# Reshaping an antibody against the toxin CcdB

An asparagine on a loop of CcdB, a toxin from Enterobacterales, was the landmark of this site, with the heavy chain of the starting antibody Fv closed around it.

Target sequence: MSQFDVYRNPSVKSNPLWPYYLIIQHDYFEDLSTRLVVPLVSKNDLSLNQKRITPLVNVNGADYYVFTPAMTFLDAKKINKMDFVCNVTASRSEIISAFDALLTNT

Starting design: VH: QVQLQQSGPEDVKPGASVKISCKASGYSLTDSGYDWNWVKQSPGKGLEWLAHIESDGEIGYNPSLKSRATLTVDKSSSTVYLELRSLTSEDSSVYYCARLPAADSPTGEAYWGQGTTVTVSS VL: DIVMTQTPSSLPVSLGDQASISCRSSQSFQGLLAGFDVEWYLQKPGQSPKLLIYKASNRASGVPDRFSGSGSGTDFTLKISRVEAEDLGIYYCFQPLYVPLTFGAGTKLELK

Residues are numbered sequentially along each chain. All structures and effects were computed, not measured, by predicting each complex and comparing the modelled interfaces.

That asparagine was the toxin's Asn49, hydrogen-bonded to heavy-chain Asp35. Heavy-chain Asp104 gripped the backbone there, while acidic side chains of CDR-H2 paired with the toxin's Lys43 and Lys51. The light chain's CDR-L3 ran along toxin residues Asp45 to Ser47, and CDR-L1 leaned on the toxin's Val41 and Phe67. Each mutant was built on the best design so far, the parent, and compared with it.

## 1. Heavy-chain 58, 104 and 105

With tryptophan in place of heavy-chain Glu58, glycine in place of Asp104 and leucine in place of Ser105, predicted binding fell far behind the parent's. No reliable pose emerged. The swaps removed both the salt bridge partner of the toxin's Lys43 and the carboxylate at its Asn49–Gln50 backbone, so the blame could not be divided.

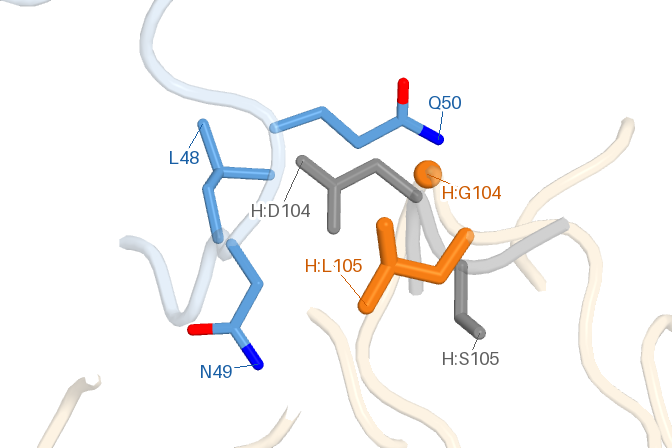
Heavy-chain Gly104 and Leu105, laid onto the parent's pose by toxin Leu48, Asn49 and Gln50, with old side chains gray, new ones orange and the target blue. Dashes in these pictures mark polar contacts in a single prediction; the text counts only contacts that most of the models share.

## 2. Light-chain 31

Tyrosine in place of light-chain Gly31 appeared to impair modelled binding. The glycine had made no consistent contact and the mutant could not be placed with confidence, so the contacts offered no explanation.

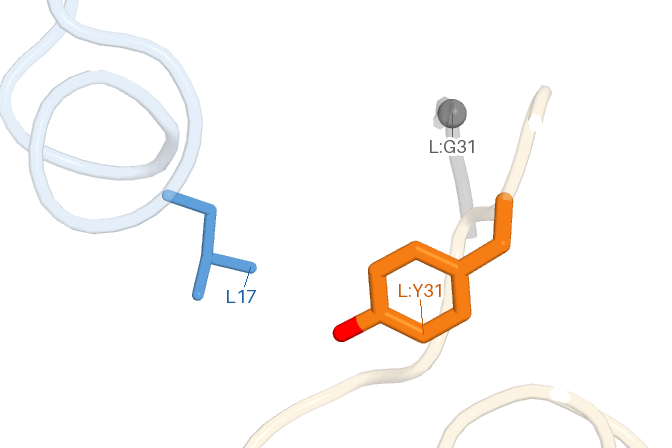
Light-chain Tyr31, laid onto the parent's pose near toxin Leu17.

## 3. Heavy-chain 32, light-chain 96 and 98

For tyrosine in place of heavy-chain Ser32, with glutamine in place of light-chain Pro96 and serine in place of Tyr98, the computed outcome was a large loss. The pose was uncertain. Ser32 and Pro96 had only grazed the toxin, but Tyr98 had rested on its Leu17 and Leu46, a greasy surface that serine is poorly equipped to cover.

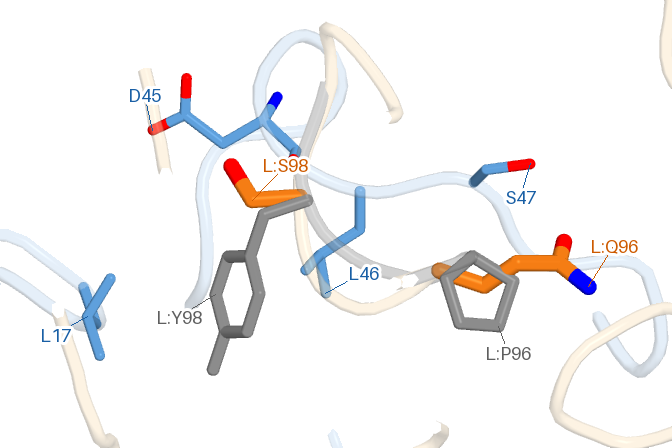
Light-chain Ser98 and Gln96, laid onto the parent's pose by toxin Leu17 and Asp45 to Ser47.

## 4. Heavy-chain 34, 35 and 104

With histidine in place of heavy-chain Tyr34, asparagine in place of Asp35 and leucine in place of Asp104, predicted binding weakened sharply. No trustworthy arrangement was found. All three positions had bordered the toxin's Asn49, and leucine's side chain cannot accept the hydrogen bonds that Asp104 had, which may have contributed.

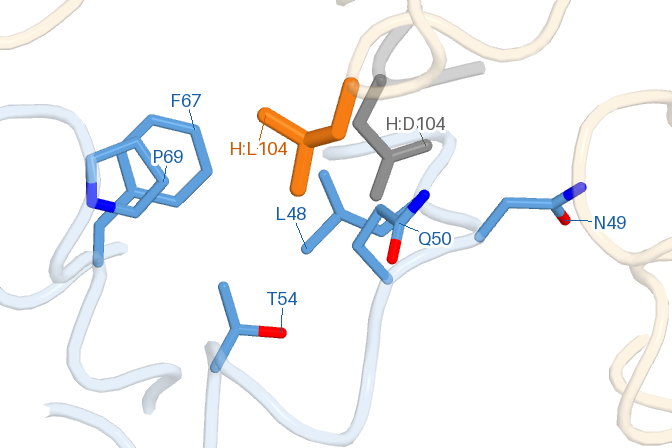
Heavy-chain Leu104 near toxin Leu48 to Gln50, Phe67 and Pro69.

## 5. Heavy-chain 103 and 106, light-chain 101

Given leucine in place of heavy-chain Ala103, glycine in place of Pro106 and isoleucine in place of light-chain Leu101, the modelled interaction lost much of its strength. The pose was unresolved. Only Leu101 had made real contact, against the toxin's Ser47. Perhaps added bulk and a freer backbone unsettled CDR-H3 around Asp104.

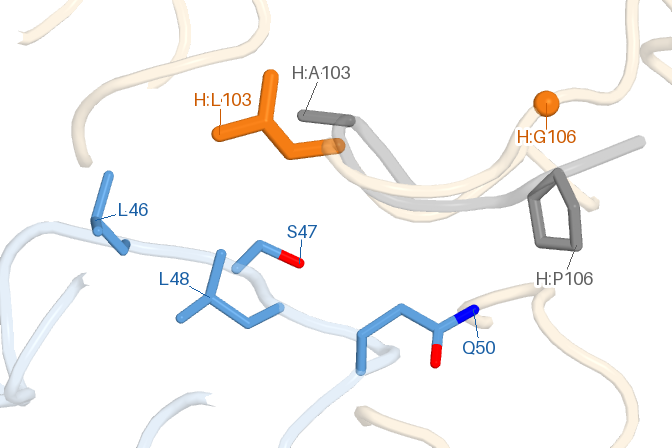
Heavy-chain Leu103 and Gly106 by toxin Leu46 to Leu48 and Gln50.

## 6. Light-chain 33, 96 and 101

With arginine in place of light-chain Leu33, glutamate in place of Pro96 and aspartate in place of Leu101, expected binding trailed the parent's badly. The antibody found no dependable position. The leucines had lain against the toxin's Phe67 and Ser47, and burying charges where nonpolar groups had been was probably costly.

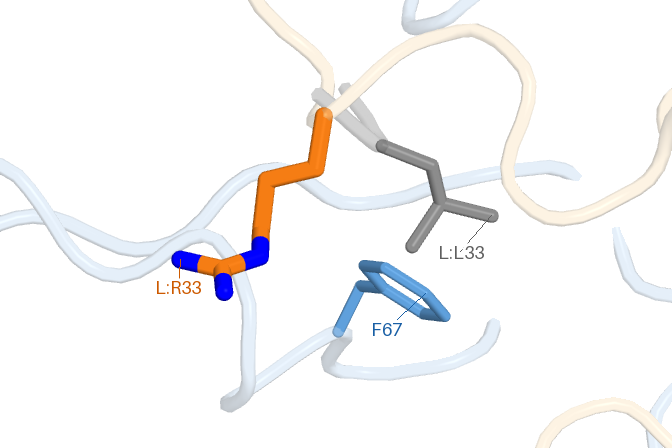
Light-chain Arg33, laid onto the parent's pose beside toxin Phe67.

## 7. Heavy-chain 54, light-chain 99

Isoleucine in place of heavy-chain Glu54, with tyrosine in place of light-chain Val99, appeared to improve predicted binding. Tyr99 kept valine's backbone hydrogen bond to the toxin's Asp45 and lay over Asp45 to Ser47, offering a broader face. Ile54 merely brushed the toxin, giving up a hydrogen bond to its Leu48 backbone and a salt bridge to its Lys51.

Heavy-chain Glu58 now paired with that lysine, and light-chain Gln27 reached the toxin's Pro16 and Leu17, though heavy-chain Asp56 and Ala102 lost some packing. Neither swap could be credited alone, and both were carried into the new parent.

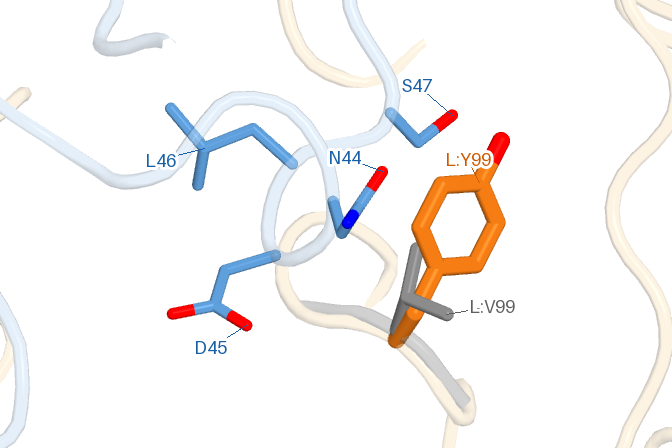
Light-chain Tyr99 against toxin Asn44 to Ser47.

## 8. Light-chain 28

Valine in place of light-chain Ser28 brought a large predicted loss. Neither side chain did more than skim the toxin, but the pose shifted. Despite new contacts elsewhere, heavy-chain Asp35 and Ser55 lost their hydrogen bonds to the toxin's Asn49, and His52 lost its bond to Ser47. The branched valine may have altered CDR-L1 enough to reposition the antibody.

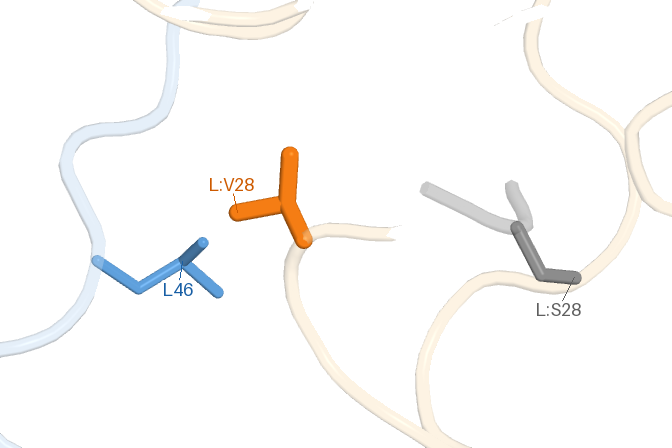
Light-chain Val28 near toxin Leu46, with the parent laid onto the new pose.

## 9. Light-chain 31

With tyrosine in place of light-chain Gly31, now on the parent from mutant 7, modelled binding held about steady. Where glycine had grazed the toxin's Pro39 and Ala70, the ring settled against its Ser14 and Trp18. Light-chain Gln27 came off the toxin's Pro16, possibly cancelling the benefit. The swap was not kept.

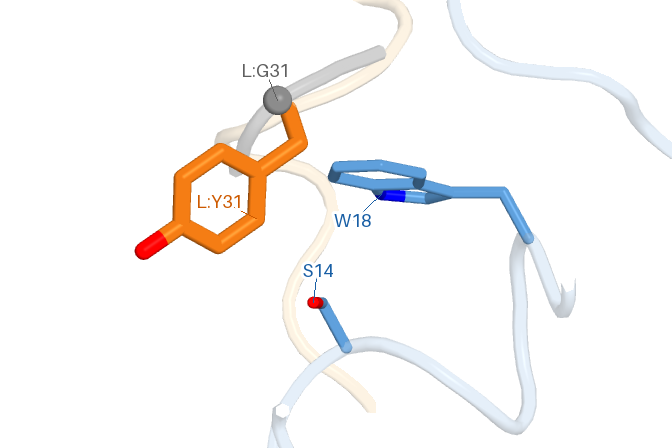
Light-chain Tyr31 with toxin Ser14 and Trp18.

## 10. Light-chain 31, 97 and 98

With tyrosine in place of light-chain Gly31, serine in place of Leu97 and phenylalanine in place of Tyr98, the computed interaction gained greatly over the parent's. Tyr31 now lay against the toxin's Asn9, Trp18 and Pro39. Ser97 gave up packing on the toxin's Leu46 but kept the backbone hydrogen bond to Ser47. Phe98 lost the hydroxyl's bond to the toxin's Leu17 backbone while still covering Leu17, Val41, Asp45 and Leu46.

Light-chain Ile2 and Phe29 also closed on the toxin's Leu17, and the Phe29 backbone bonded to its Trp18. Since Tyr31 alone had been neutral, one or both CDR-L3 swaps were needed, perhaps to let CDR-L1 seat on this hydrophobic patch. All three passed into the parent.

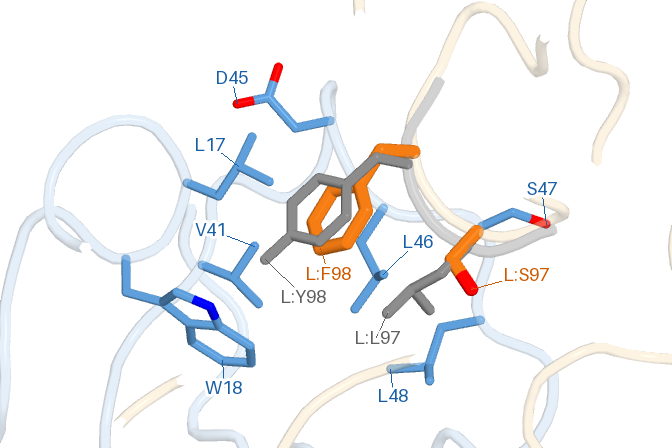
Light-chain Phe98 and Ser97 with toxin Leu17, Trp18, Val41 and Asp45 to Leu48.

## 11. Light-chain 97

With tyrosine in place of light-chain Ser97, predicted binding fell short of the parent's. The backbone bond to the toxin's Ser47 survived, but the ring added no packing and heavy-chain His52 lost its bond to that same serine. I suspect the bulk crowded this meeting point of the two antibody chains.

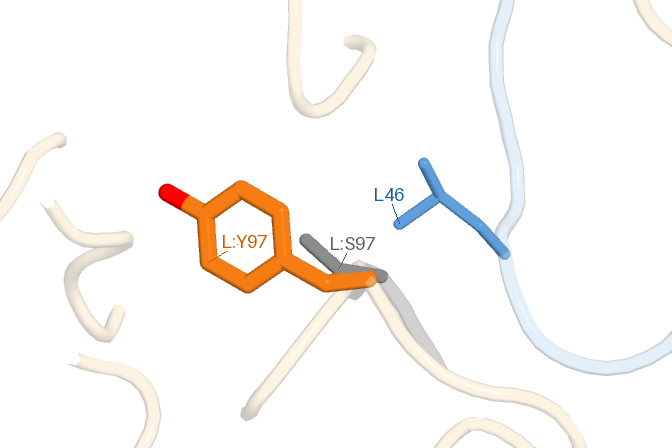
Light-chain Tyr97 beside toxin Leu46.

## 12. Light-chain 32

Asparagine in place of light-chain Leu32 appeared to strengthen modelled binding, and was kept. The leucine had by now come to rest on the toxin's Thr72, which asparagine scarcely reached. The contacts did not explain the gain, though a polar residue may simply suit this edge better.

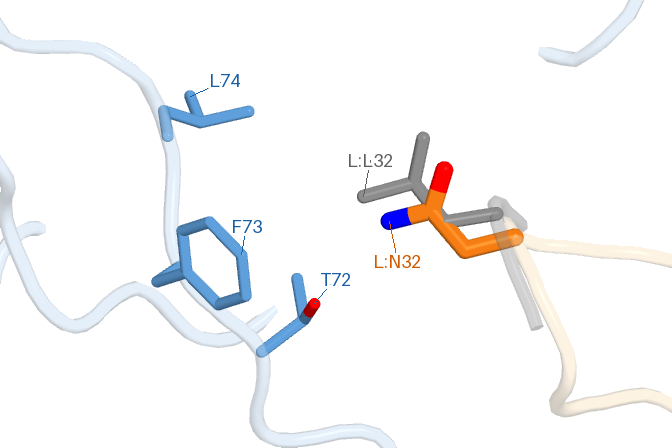
Light-chain Asn32 near toxin Thr72, Phe73 and Leu74.

## 13. Light-chain 31

The predicted outcome of glycine in place of light-chain Tyr31 was a loss. Packing on the toxin's Trp18 and Pro39 disappeared, light-chain Phe29 let go of the toxin's Leu17 and Trp18, and light-chain Ala34 left its Ala70. This reversal isolated the tyrosine, which seemed to anchor the loop in this parent, though it had not helped the earlier ones.

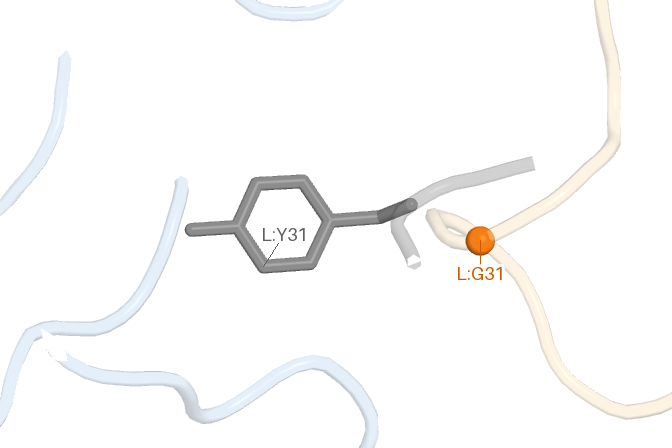
Light-chain Gly31, with the parent laid onto the new pose and no toxin residue close enough to draw.

## 14. Light-chain 31, 97 and 99

With glutamate in place of light-chain Tyr31, glycine in place of Ser97 and tryptophan in place of Tyr99, computed binding weakened severely. No convincing pose remained. A charge replaced the ring on the toxin's Trp18, while both residues that paired with its Asp45–Ser47 backbone changed, and any of these could have hurt.

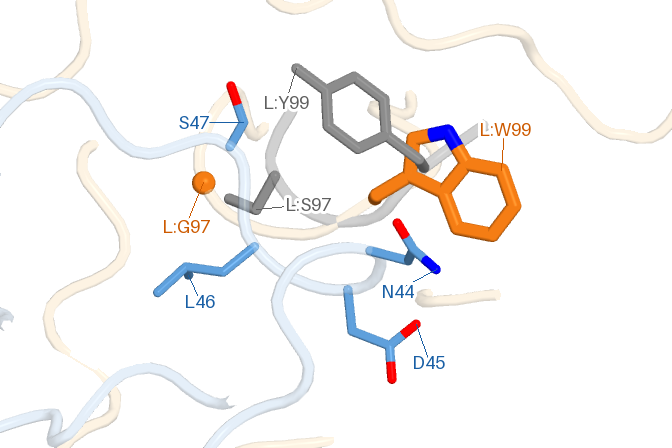
Light-chain Trp99 and Gly97 by toxin Asn44 to Ser47.

## 15. Heavy-chain 54 and 104

With tyrosine in place of both heavy-chain Ile54 and Asp104, the modelled interaction lost strength against the parent's. Tyr54 made new hydrogen bonds to the toxin's Ser47 and Leu48 backbone and packed on Leu48 and Asn49. Tyr104, however, abandoned the toxin's Asn49–Gln50 backbone for its Phe67 and Pro69. Heavy-chain Asp35, His52 and Ser55 also lost their hydrogen bonds, so the new contacts apparently did not repay the disrupted polar network.

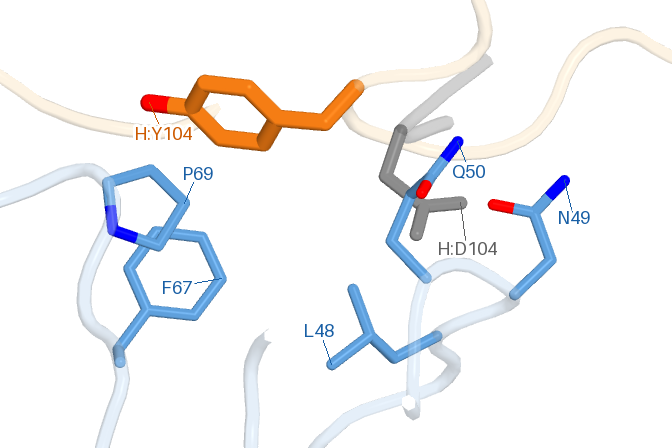
Heavy-chain Tyr104 with toxin Leu48 to Gln50, Phe67 and Pro69.

## 16. Heavy-chain 104

With serine in place of heavy-chain Asp104, expected binding lagged far behind the parent's. Serine touched only the toxin's Gln50 and made none of aspartate's hydrogen bonds to the Asn49–Gln50 backbone. A carboxylate is well suited to neighbouring backbone NH groups, and this single swap suggested why every mutant lacking it had fared poorly.

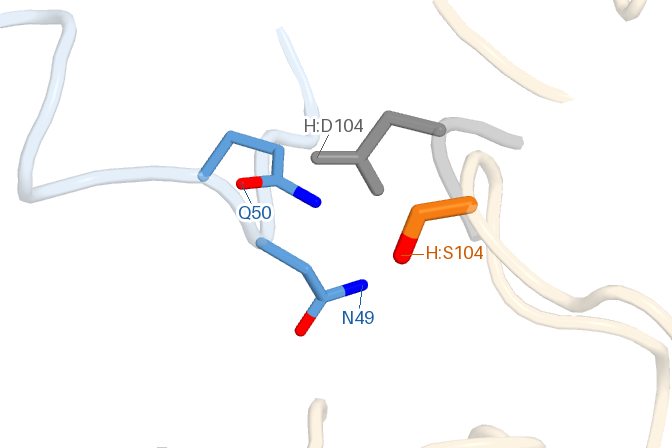
Heavy-chain Ser104 by toxin Asn49 and Gln50, with the parent laid onto the new pose.

## 17. Light-chain 29

Lysine in place of light-chain Phe29 appeared to impair predicted binding drastically. It held neither the packing on the toxin's Leu17 nor the backbone bond to its Trp18. Light-chain Gln27, Tyr31 and Ala34 lost contacts too, although Leu33 found the toxin's Phe67. The phenyl ring probably helped hold CDR-L1 in place, as a flexible, charged chain could not.

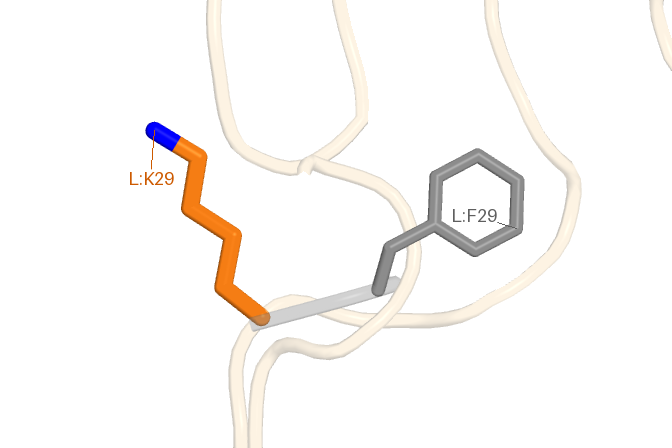
Light-chain Lys29, with the parent laid onto the new pose and no toxin residue near enough to draw.

## What this target wants

The best design was mutant 12, with a confidently modelled interface and predicted binding far above the start. It carried heavy-chain Ile54 and light-chain Tyr31, Asn32, Ser97, Phe98 and Tyr99.

Final design: VH: QVQLQQSGPEDVKPGASVKISCKASGYSLTDSGYDWNWVKQSPGKGLEWLAHIISDGEIGYNPSLKSRATLTVDKSSSTVYLELRSLTSEDSSVYYCARLPAADSPTGEAYWGQGTTVTVSS VL: DIVMTQTPSSLPVSLGDQASISCRSSQSFQYNLAGFDVEWYLQKPGQSPKLLIYKASNRASGVPDRFSGSGSGTDFTLKISRVEAEDLGIYYCFQPSFYPLTFGAGTKLELK

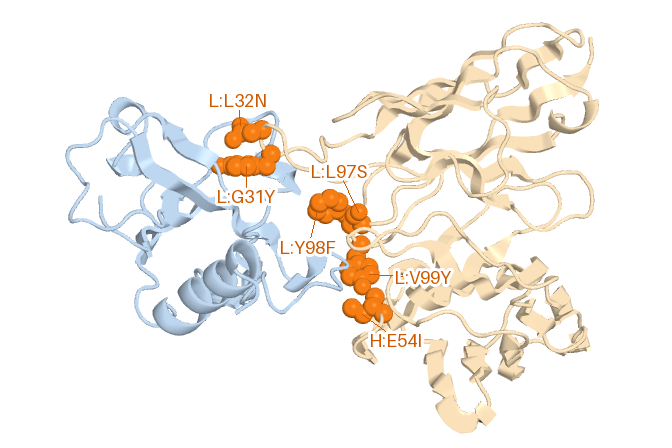
The whole final complex, toxin pale blue and antibody pale orange, with side chains that differ from the start as orange spheres.

Around the toxin's Ser47 to Lys51, the predictions favored polar partners on the heavy chain. Asp104 was the clearest requirement. The best model also kept Asp35 and Ser55 on the toxin's Asn49, His52 on its Ser47, and the acids Asp56 and Glu58 facing its lysines, though none of these was tested alone.

Over the toxin's Leu17, Trp18, Pro39 and Leu46, they favored light-chain aromatics: Phe29, Phe98 and, with the revised CDR-L3, Tyr31. Light-chain 97 and 99 paired with the toxin's backbone, with serine and tyrosine the best choices seen, and 32 preferred asparagine to leucine.

The predictions argued against replacing heavy-chain Asp104, putting charges on the hydrophobic patch, or introducing a bulky ring at light-chain 97 or valine at light-chain 28. New contacts did not compensate when the heavy chain's hydrogen bonds to the toxin's Ser47 and Asn49 were lost.